Engineer: Which surface of this hemerythrin from Magelona berkeleyi does the nanobody cover?

Target: MPSYKCPEPYVWDCSFRTFYQQIDEDHKGLFLATFTVAAFPFSKSALKNLNAVMIQHFVNEENIMKRAEYVGFPEHKKIHDEFLAKLAGFSCPVGQGDIDFAKQWLVDHVKNIDFKYKRQL

Starting nanobody: QVQLVESGGALVQPGGSLRLSCAASGFTFPIIIARWYRQAPGKEREWVAGMIVVYDVISYEDSVKGRFTISRDDARNTVYLQMNSLKPEDTAVYYCNVESRENYWGQGTQVTVSS

Computed backbone of the complex, before any changes:
Amino acid sequence: MPSYKCPEPYVWDCSFRTFYQQIDEDHKGLFLATFTVAAFPFSKSALKNLNAVMIQHFVNEENIMKRAEYVGFPEHKKIHDEFLAKLAGFSCPVGQGDIDFAKQWLVDHVKNIDFKYKRQL
Amino acid sequence: QVQLVESGGALVQPGGSLRLSCAASGFTFPIIIARWYRQAPGKEREWVAGMIVVYDVISYEDSVKGRFTISRDDARNTVYLQMNSLKPEDTAVYYCNVESRENYWGQGTQVTVSS
């Protein structure tokens, strides 16, 4: 799967649009929460919030996929579950390697994995 | 030439207030993130507060929440830290950190909270 360039500053832009309103609004919040952890790696509240918004987004997105009977749902959910497990292991101060991983993961997940469901939900 | 100059540090009594300033000059690229750190003698530098300018997002270390406020004056290119209800454990040198294309640090300003 290709690796995409992270935006600088780390802000959602139209190249990430899925054209599903709830998912796109969720993604804007994920970019903000990820950037906040990257900016303030000592902030326990920023890390707690990133975990919370990621979980809620995956629940929302997975429910949309299930209702649409999206054929890629089982594989997509596995990717979500693996990331949540990795994210749950982060602790403050969040290390640069973990920050870089989370930033790159989100960009690549949206463009490589989420884009597969465009026009199918 | 990029410069960050902190000012406003002083000796104050417990319960008092101070406003720290961090005047930024010489930047050719936008300020993306502003942060305040502090370092007490014999301790490691610790993060206190920060602002992501593009999102207008603010975050605080738990022990200063509700007492400290970070803010910015775009016209003066200055970042502030309003410190209220000061405690002896807030005694430290306070450092401004600004991220643009690179990270820049000021020289620090001393805050002493003592009876």

Analyst: A largely hydrophobic patch: helical L32, F35, T36 and A39, with loop residues V11, F40, F42 and S43. The binder meets it through CDR1, CDR2 and framework W47. Numbering is sequential along each chain, not an antibody scheme. All structures and effects here are computed predictions, and real binding may differ.

Engineer: The first trial swaps A to V at position 34, I to R at 52 and Y to M at 55. What happens?

Analyst: It ranks far worse, with no reliable binding pose. Binder I52 lies against target F35, T36, A39 and F40, an awkward place for a charge, but no swap can be blamed individually.

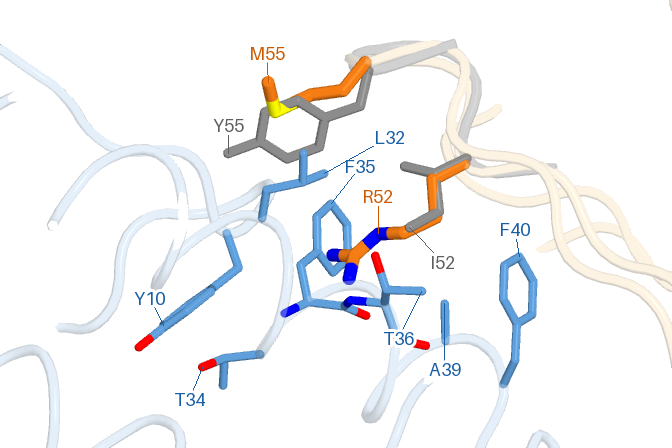
Swaps at 52 and 55 overlaid on the baseline pose near target L32, F35 and F40, with old side chains gray, new ones orange and target residues blue. Throughout, dashed lines are the polar contacts of just the one model drawn; the text goes by what most predictions agree on, which may be fewer bonds.

Engineer: What about I to V at position 33?

Analyst: It is predicted to be tolerated, with no real gain, so the baseline stays. Valine, one carbon shorter, still reaches target F35, A39 and F40. Binder E99 also comes near the like-charged target E8.

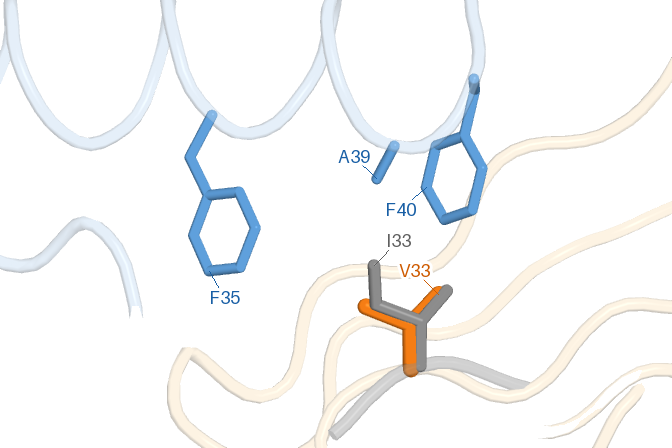
I to V at 33, with target F35, A39 and F40.

Engineer: And V to W at position 57?

Analyst: The ranking hardly moves. Valine touches target L32, while tryptophan also reaches T36, F40 and A46. Binder I32 gains target P9, but binder S59 loses F40. The wider coverage earns nothing, and valine stays.

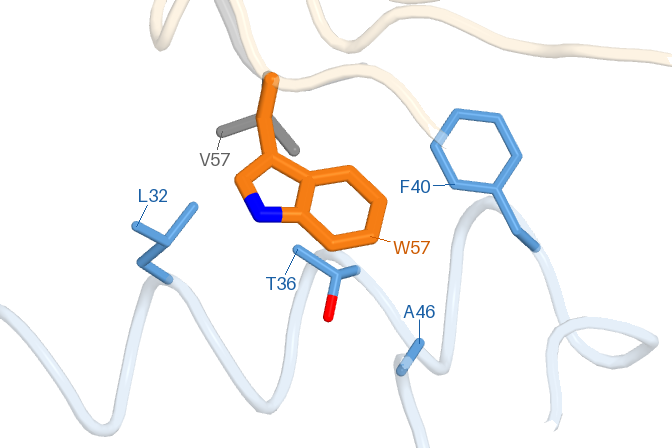
V to W at 57, with target L32, T36, F40 and A46.

Engineer: R to M at position 35?

Analyst: Predicted affinity falls sharply. This CDR1 arginine rests on target F40 and hydrogen-bonds to the backbone of A39. Methionine keeps the packing but cannot donate that bond, and binder I33 loses F40 too.

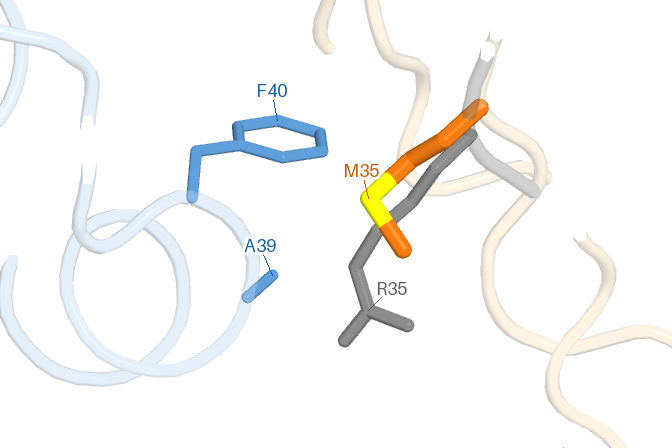
R to M at 35, with target A39 and F40.

Engineer: Suppose I to V at position 32, R to T at 35 and G to F at 50 come together?

Analyst: The calculation strongly disfavors them and finds no dependable pose. Losing the arginine could suffice, though binder I32, which grazes target P9 and F35, and G50, beside F40, change as well.

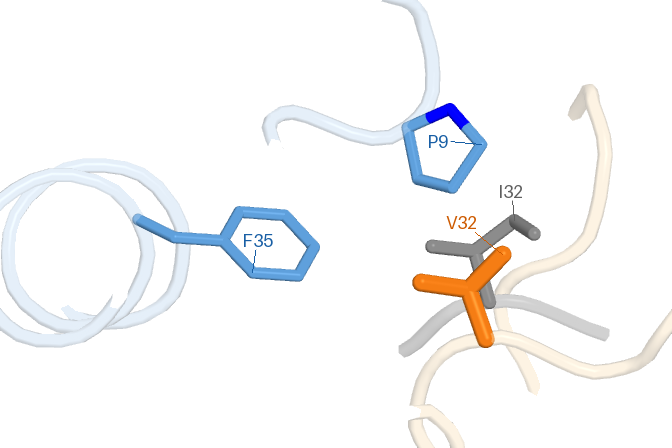
I to V at 32, with target P9 and F35.

Engineer: How does S to K at position 59 fare?

Analyst: The predicted effect is positive, and this becomes the baseline. Serine touches target F40 and hydrogen-bonds to S43. Lysine lies along T36, F40, S43 and A46 and bonds to S45 instead, while binder I32 gains target P9. Its long stem and polar tip seem suited to this mixed surface.

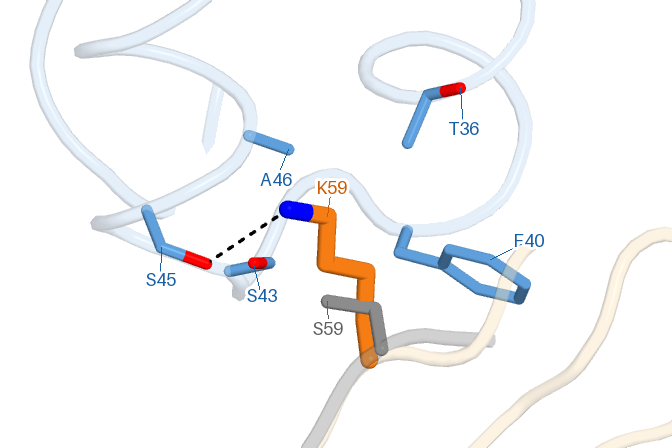
S to K at 59, with target T36, F40, S43, S45 and A46.

Engineer: What of I to V at position 32, G to S at 50 and V to I at 54?

Analyst: That trial ranks much worse and has no credible pose. Binder I32 now packs against target P9 and F35, G50 skims F40, and V54 makes no consistent contact. The changes are small, and their effects cannot be separated.

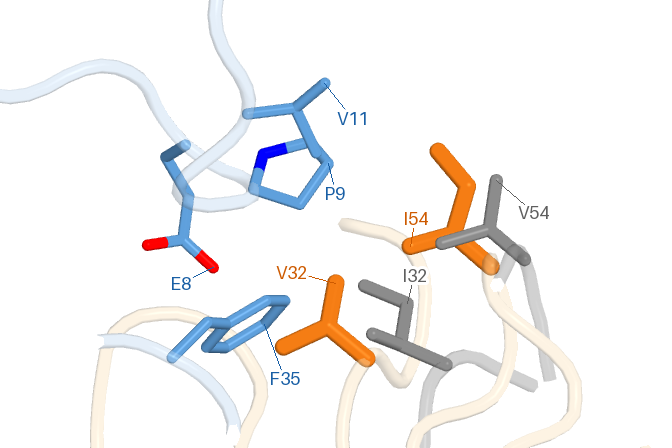
Swaps at 32 and 54, with target E8, P9, V11 and F35.

Engineer: G to D at position 50, alone?

Analyst: It is predicted to be severely damaging, leaving the pose unresolved. Glycine only brushes target F40, so aspartate may crowd that ring or bury a charge beside it.

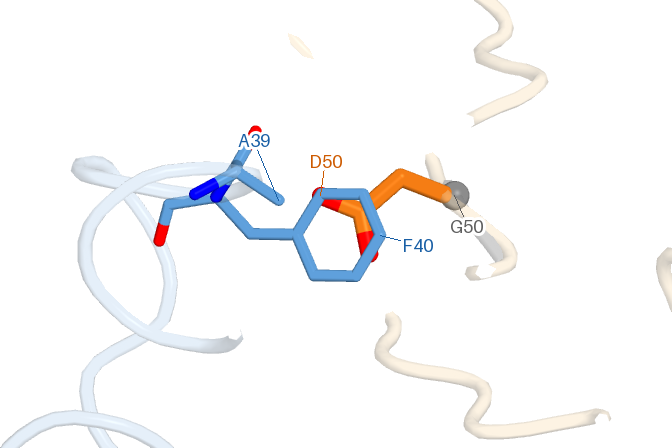
G to D at 50, overlaid on the baseline pose near target A39 and F40.

Engineer: R to A at position 35?

Analyst: This ranks worse. Alanine gives up the hydrogen bond to target A39 and scarcely reaches F40. The contacts do not explain why the penalty is milder than with methionine.

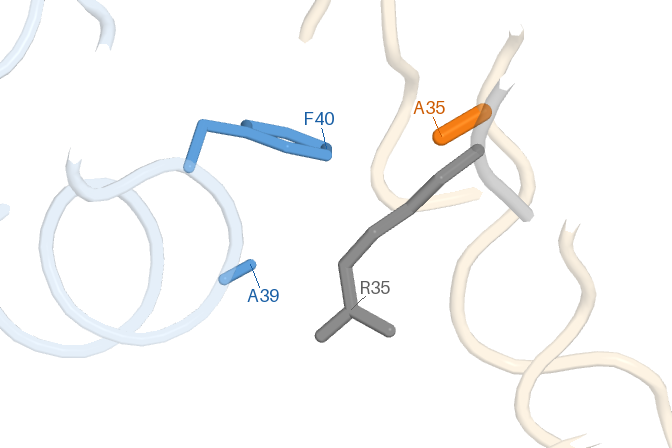
R to A at 35, with target A39 and F40.

Engineer: What does G to L at position 50 do?

Analyst: The predicted effect is strongly negative, with no trustworthy pose. Leucine is uncharged and would ordinarily suit an aromatic neighbor like target F40, so lack of room seems likelier than charge as the common problem.

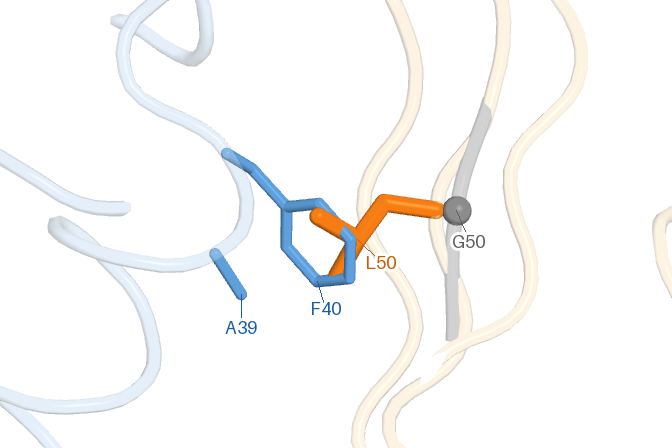
G to L at 50, overlaid on the baseline pose near target A39 and F40.

Engineer: And I to F at position 33?

Analyst: Predicted affinity drops steeply. The ring keeps target F35 and A39 but trades F40 for A38. Binder R35 also loses F40, and binder I32 loses P9. Since valine fits here, the ring probably disrupts the packing through its bulk.

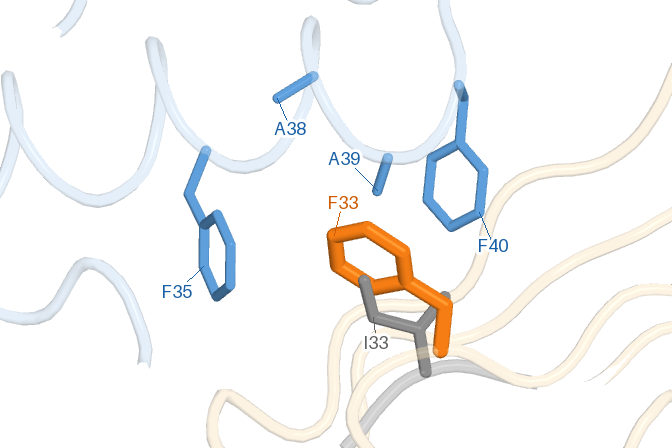
I to F at 33, with target F35, A38, A39 and F40.

Engineer: Take I to M at position 32, G to F at 50 and Y to N at 55. What follows?

Analyst: The combination is heavily disfavored, and no pose is convincing. Filling position 50 could account for that. Asparagine also removes the ring lying against target V11, L32 and F35, at an unknown cost.

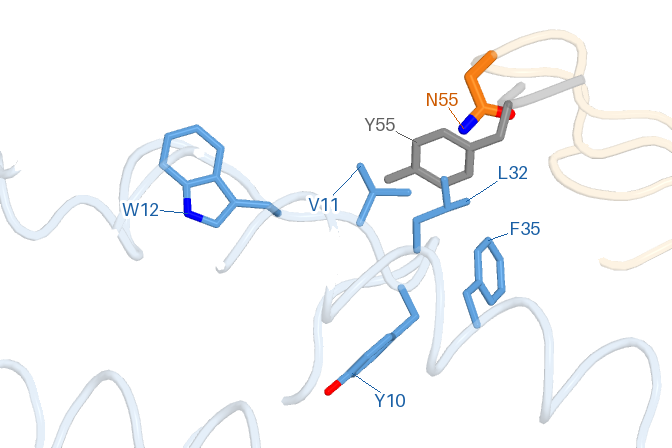
Y to N at 55, with target Y10, V11, W12, L32 and F35.

Engineer: Y to F at position 55?

Analyst: Predicted affinity rises, making this the baseline. The ring keeps target V11 and L32 but loses F35, and binder I32 loses P9. Those contacts do not explain the gain; perhaps this greasy spot prefers a ring without a hydroxyl.

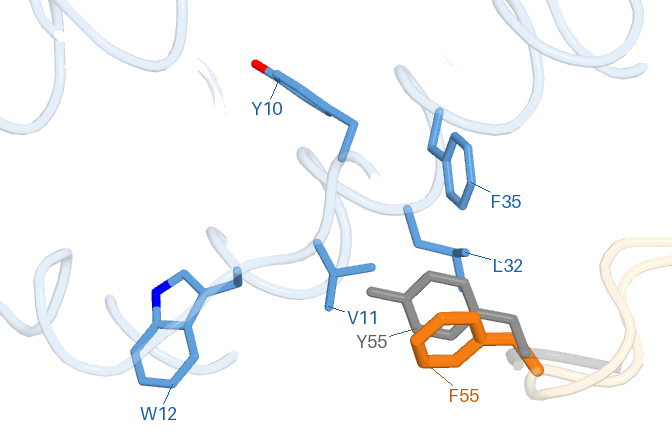
Y to F at 55, with target Y10, V11, W12, L32 and F35.

Engineer: R to W at position 35?

Analyst: It ranks far worse. Tryptophan retains both the bond to target A39 and the packing on F40, and binder E99 moves away from target E8, but the pose shifts. The hydrogen bond alone is apparently insufficient; arginine's shape or charge may matter too.

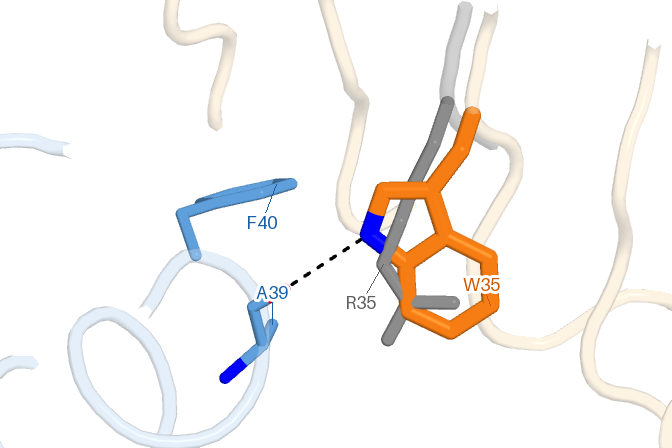
R to W at 35, with target A39 and F40.

Engineer: How about K to Y at position 59?

Analyst: The predicted effect is neutral, so lysine stays. Tyrosine covers target T36, F40, S45 and A46, without the S43 contact or the hydrogen bond to S45. A salt bridge from binder D62 to target K44 also goes. The ring's packing may compensate.

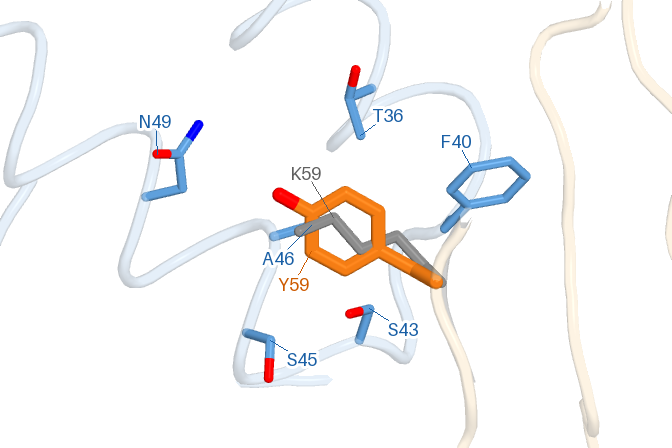
K to Y at 59, with target T36, F40, S43, S45 and A46.

Engineer: G to A at position 50?

Analyst: The calculation strongly disfavors it and settles on no clear pose. Even a methyl group seems too much beside target F40, or the binder's backbone may need glycine's flexibility.

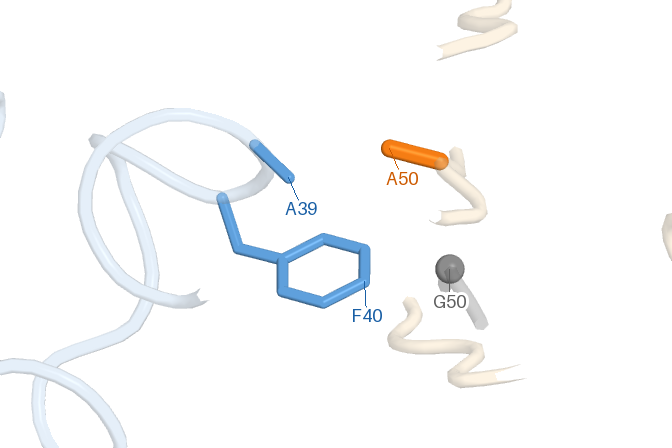
G to A at 50, overlaid on the baseline pose near target A39 and F40.

Engineer: What about I to Y at position 32, R to M at 35 and K to V at 59?

Analyst: Together they are predicted to be very damaging. Tyrosine keeps target F35, but methionine drops the bond to A39, and valine reaches only F40 and S43. Binder I52 loses A39 as well. The methionine swap is costly alone, so the others' shares are unclear.

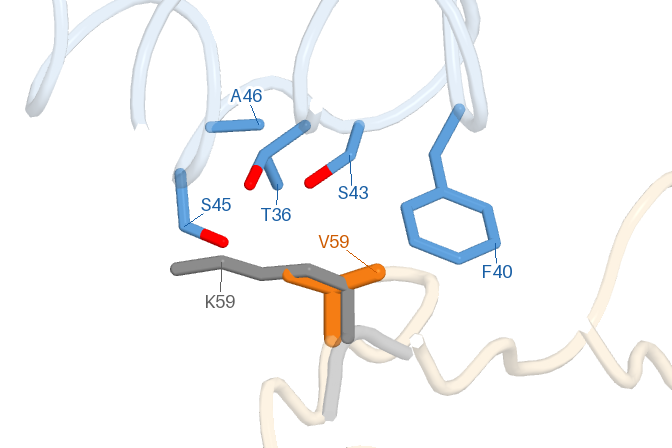
K to V at 59, with target T36, F40, S43, S45 and A46.

Engineer: And I to V at position 33, A to V at 34 and V to R at 54?

Analyst: This trial ranks better and becomes the baseline. Binder V33 keeps target F35, A39 and F40, while V34, like alanine, only grazes F40. R54 newly brushes target V11, and binder I32 regains P9. The swap at 33 is neutral alone on the starting design, and none can be credited individually.

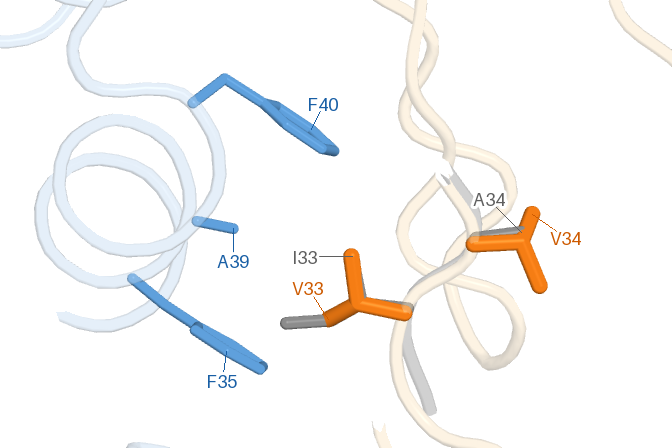
Swaps at 33 and 34, with target F35, A39 and F40.

Engineer: M to P at position 51?

Analyst: The predicted effect is very negative, with no reliable pose, so methionine stays. It has only slight contact with target F40, suggesting that proline distorts the binder's backbone between G50 and I52.

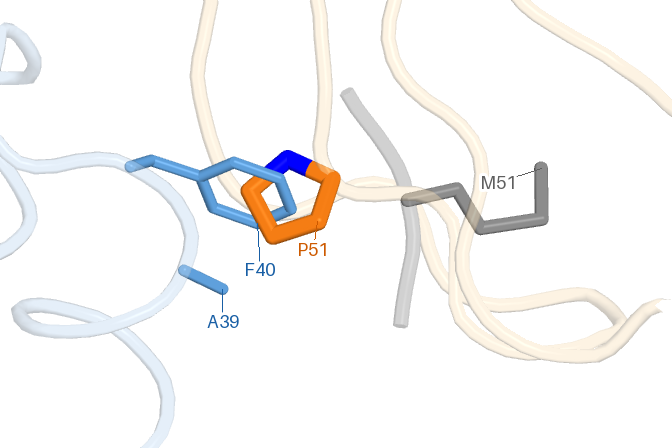
M to P at 51, overlaid on the baseline pose near target A39 and F40.

Engineer: Where does that leave the design?

Analyst: The best overall carries V33, V34, R54, F55 and K59. It ranks far better than the start, with a confidently predicted interface.

Final nanobody: QVQLVESGGALVQPGGSLRLSCAASGFTFPIIVVRWYRQAPGKEREWVAGMIVRFDVIKYEDSVKGRFTISRDDARNTVYLQMNSLKPEDTAVYYCNVESRENYWGQGTQVTVSS

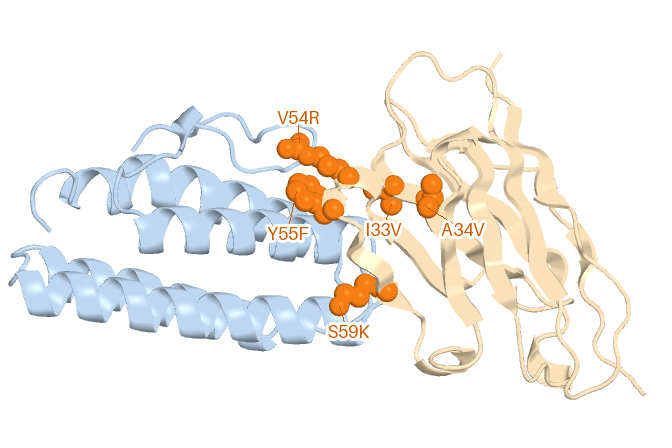
The final complex, target pale blue and binder pale orange, with changed side chains as orange spheres.

Engineer: What does this target want from a binder?

Analyst: The predictions favor a close fit around target F35, A39 and F40. On the binder, that means isoleucine or valine at 33, glycine at 50, and arginine at 35 bonding to the A39 backbone. Binder W47 and I52 also pack there, though neither is varied alone. At 55, phenylalanine is preferred to tyrosine against target V11 and L32. Position 59 favors a long side chain, lysine or tyrosine, reaching target T36 and A46, while 57 accepts valine or tryptophan. The calculations advise against replacing R35, adding a side chain at 50, or placing phenylalanine at 33 or proline at 51.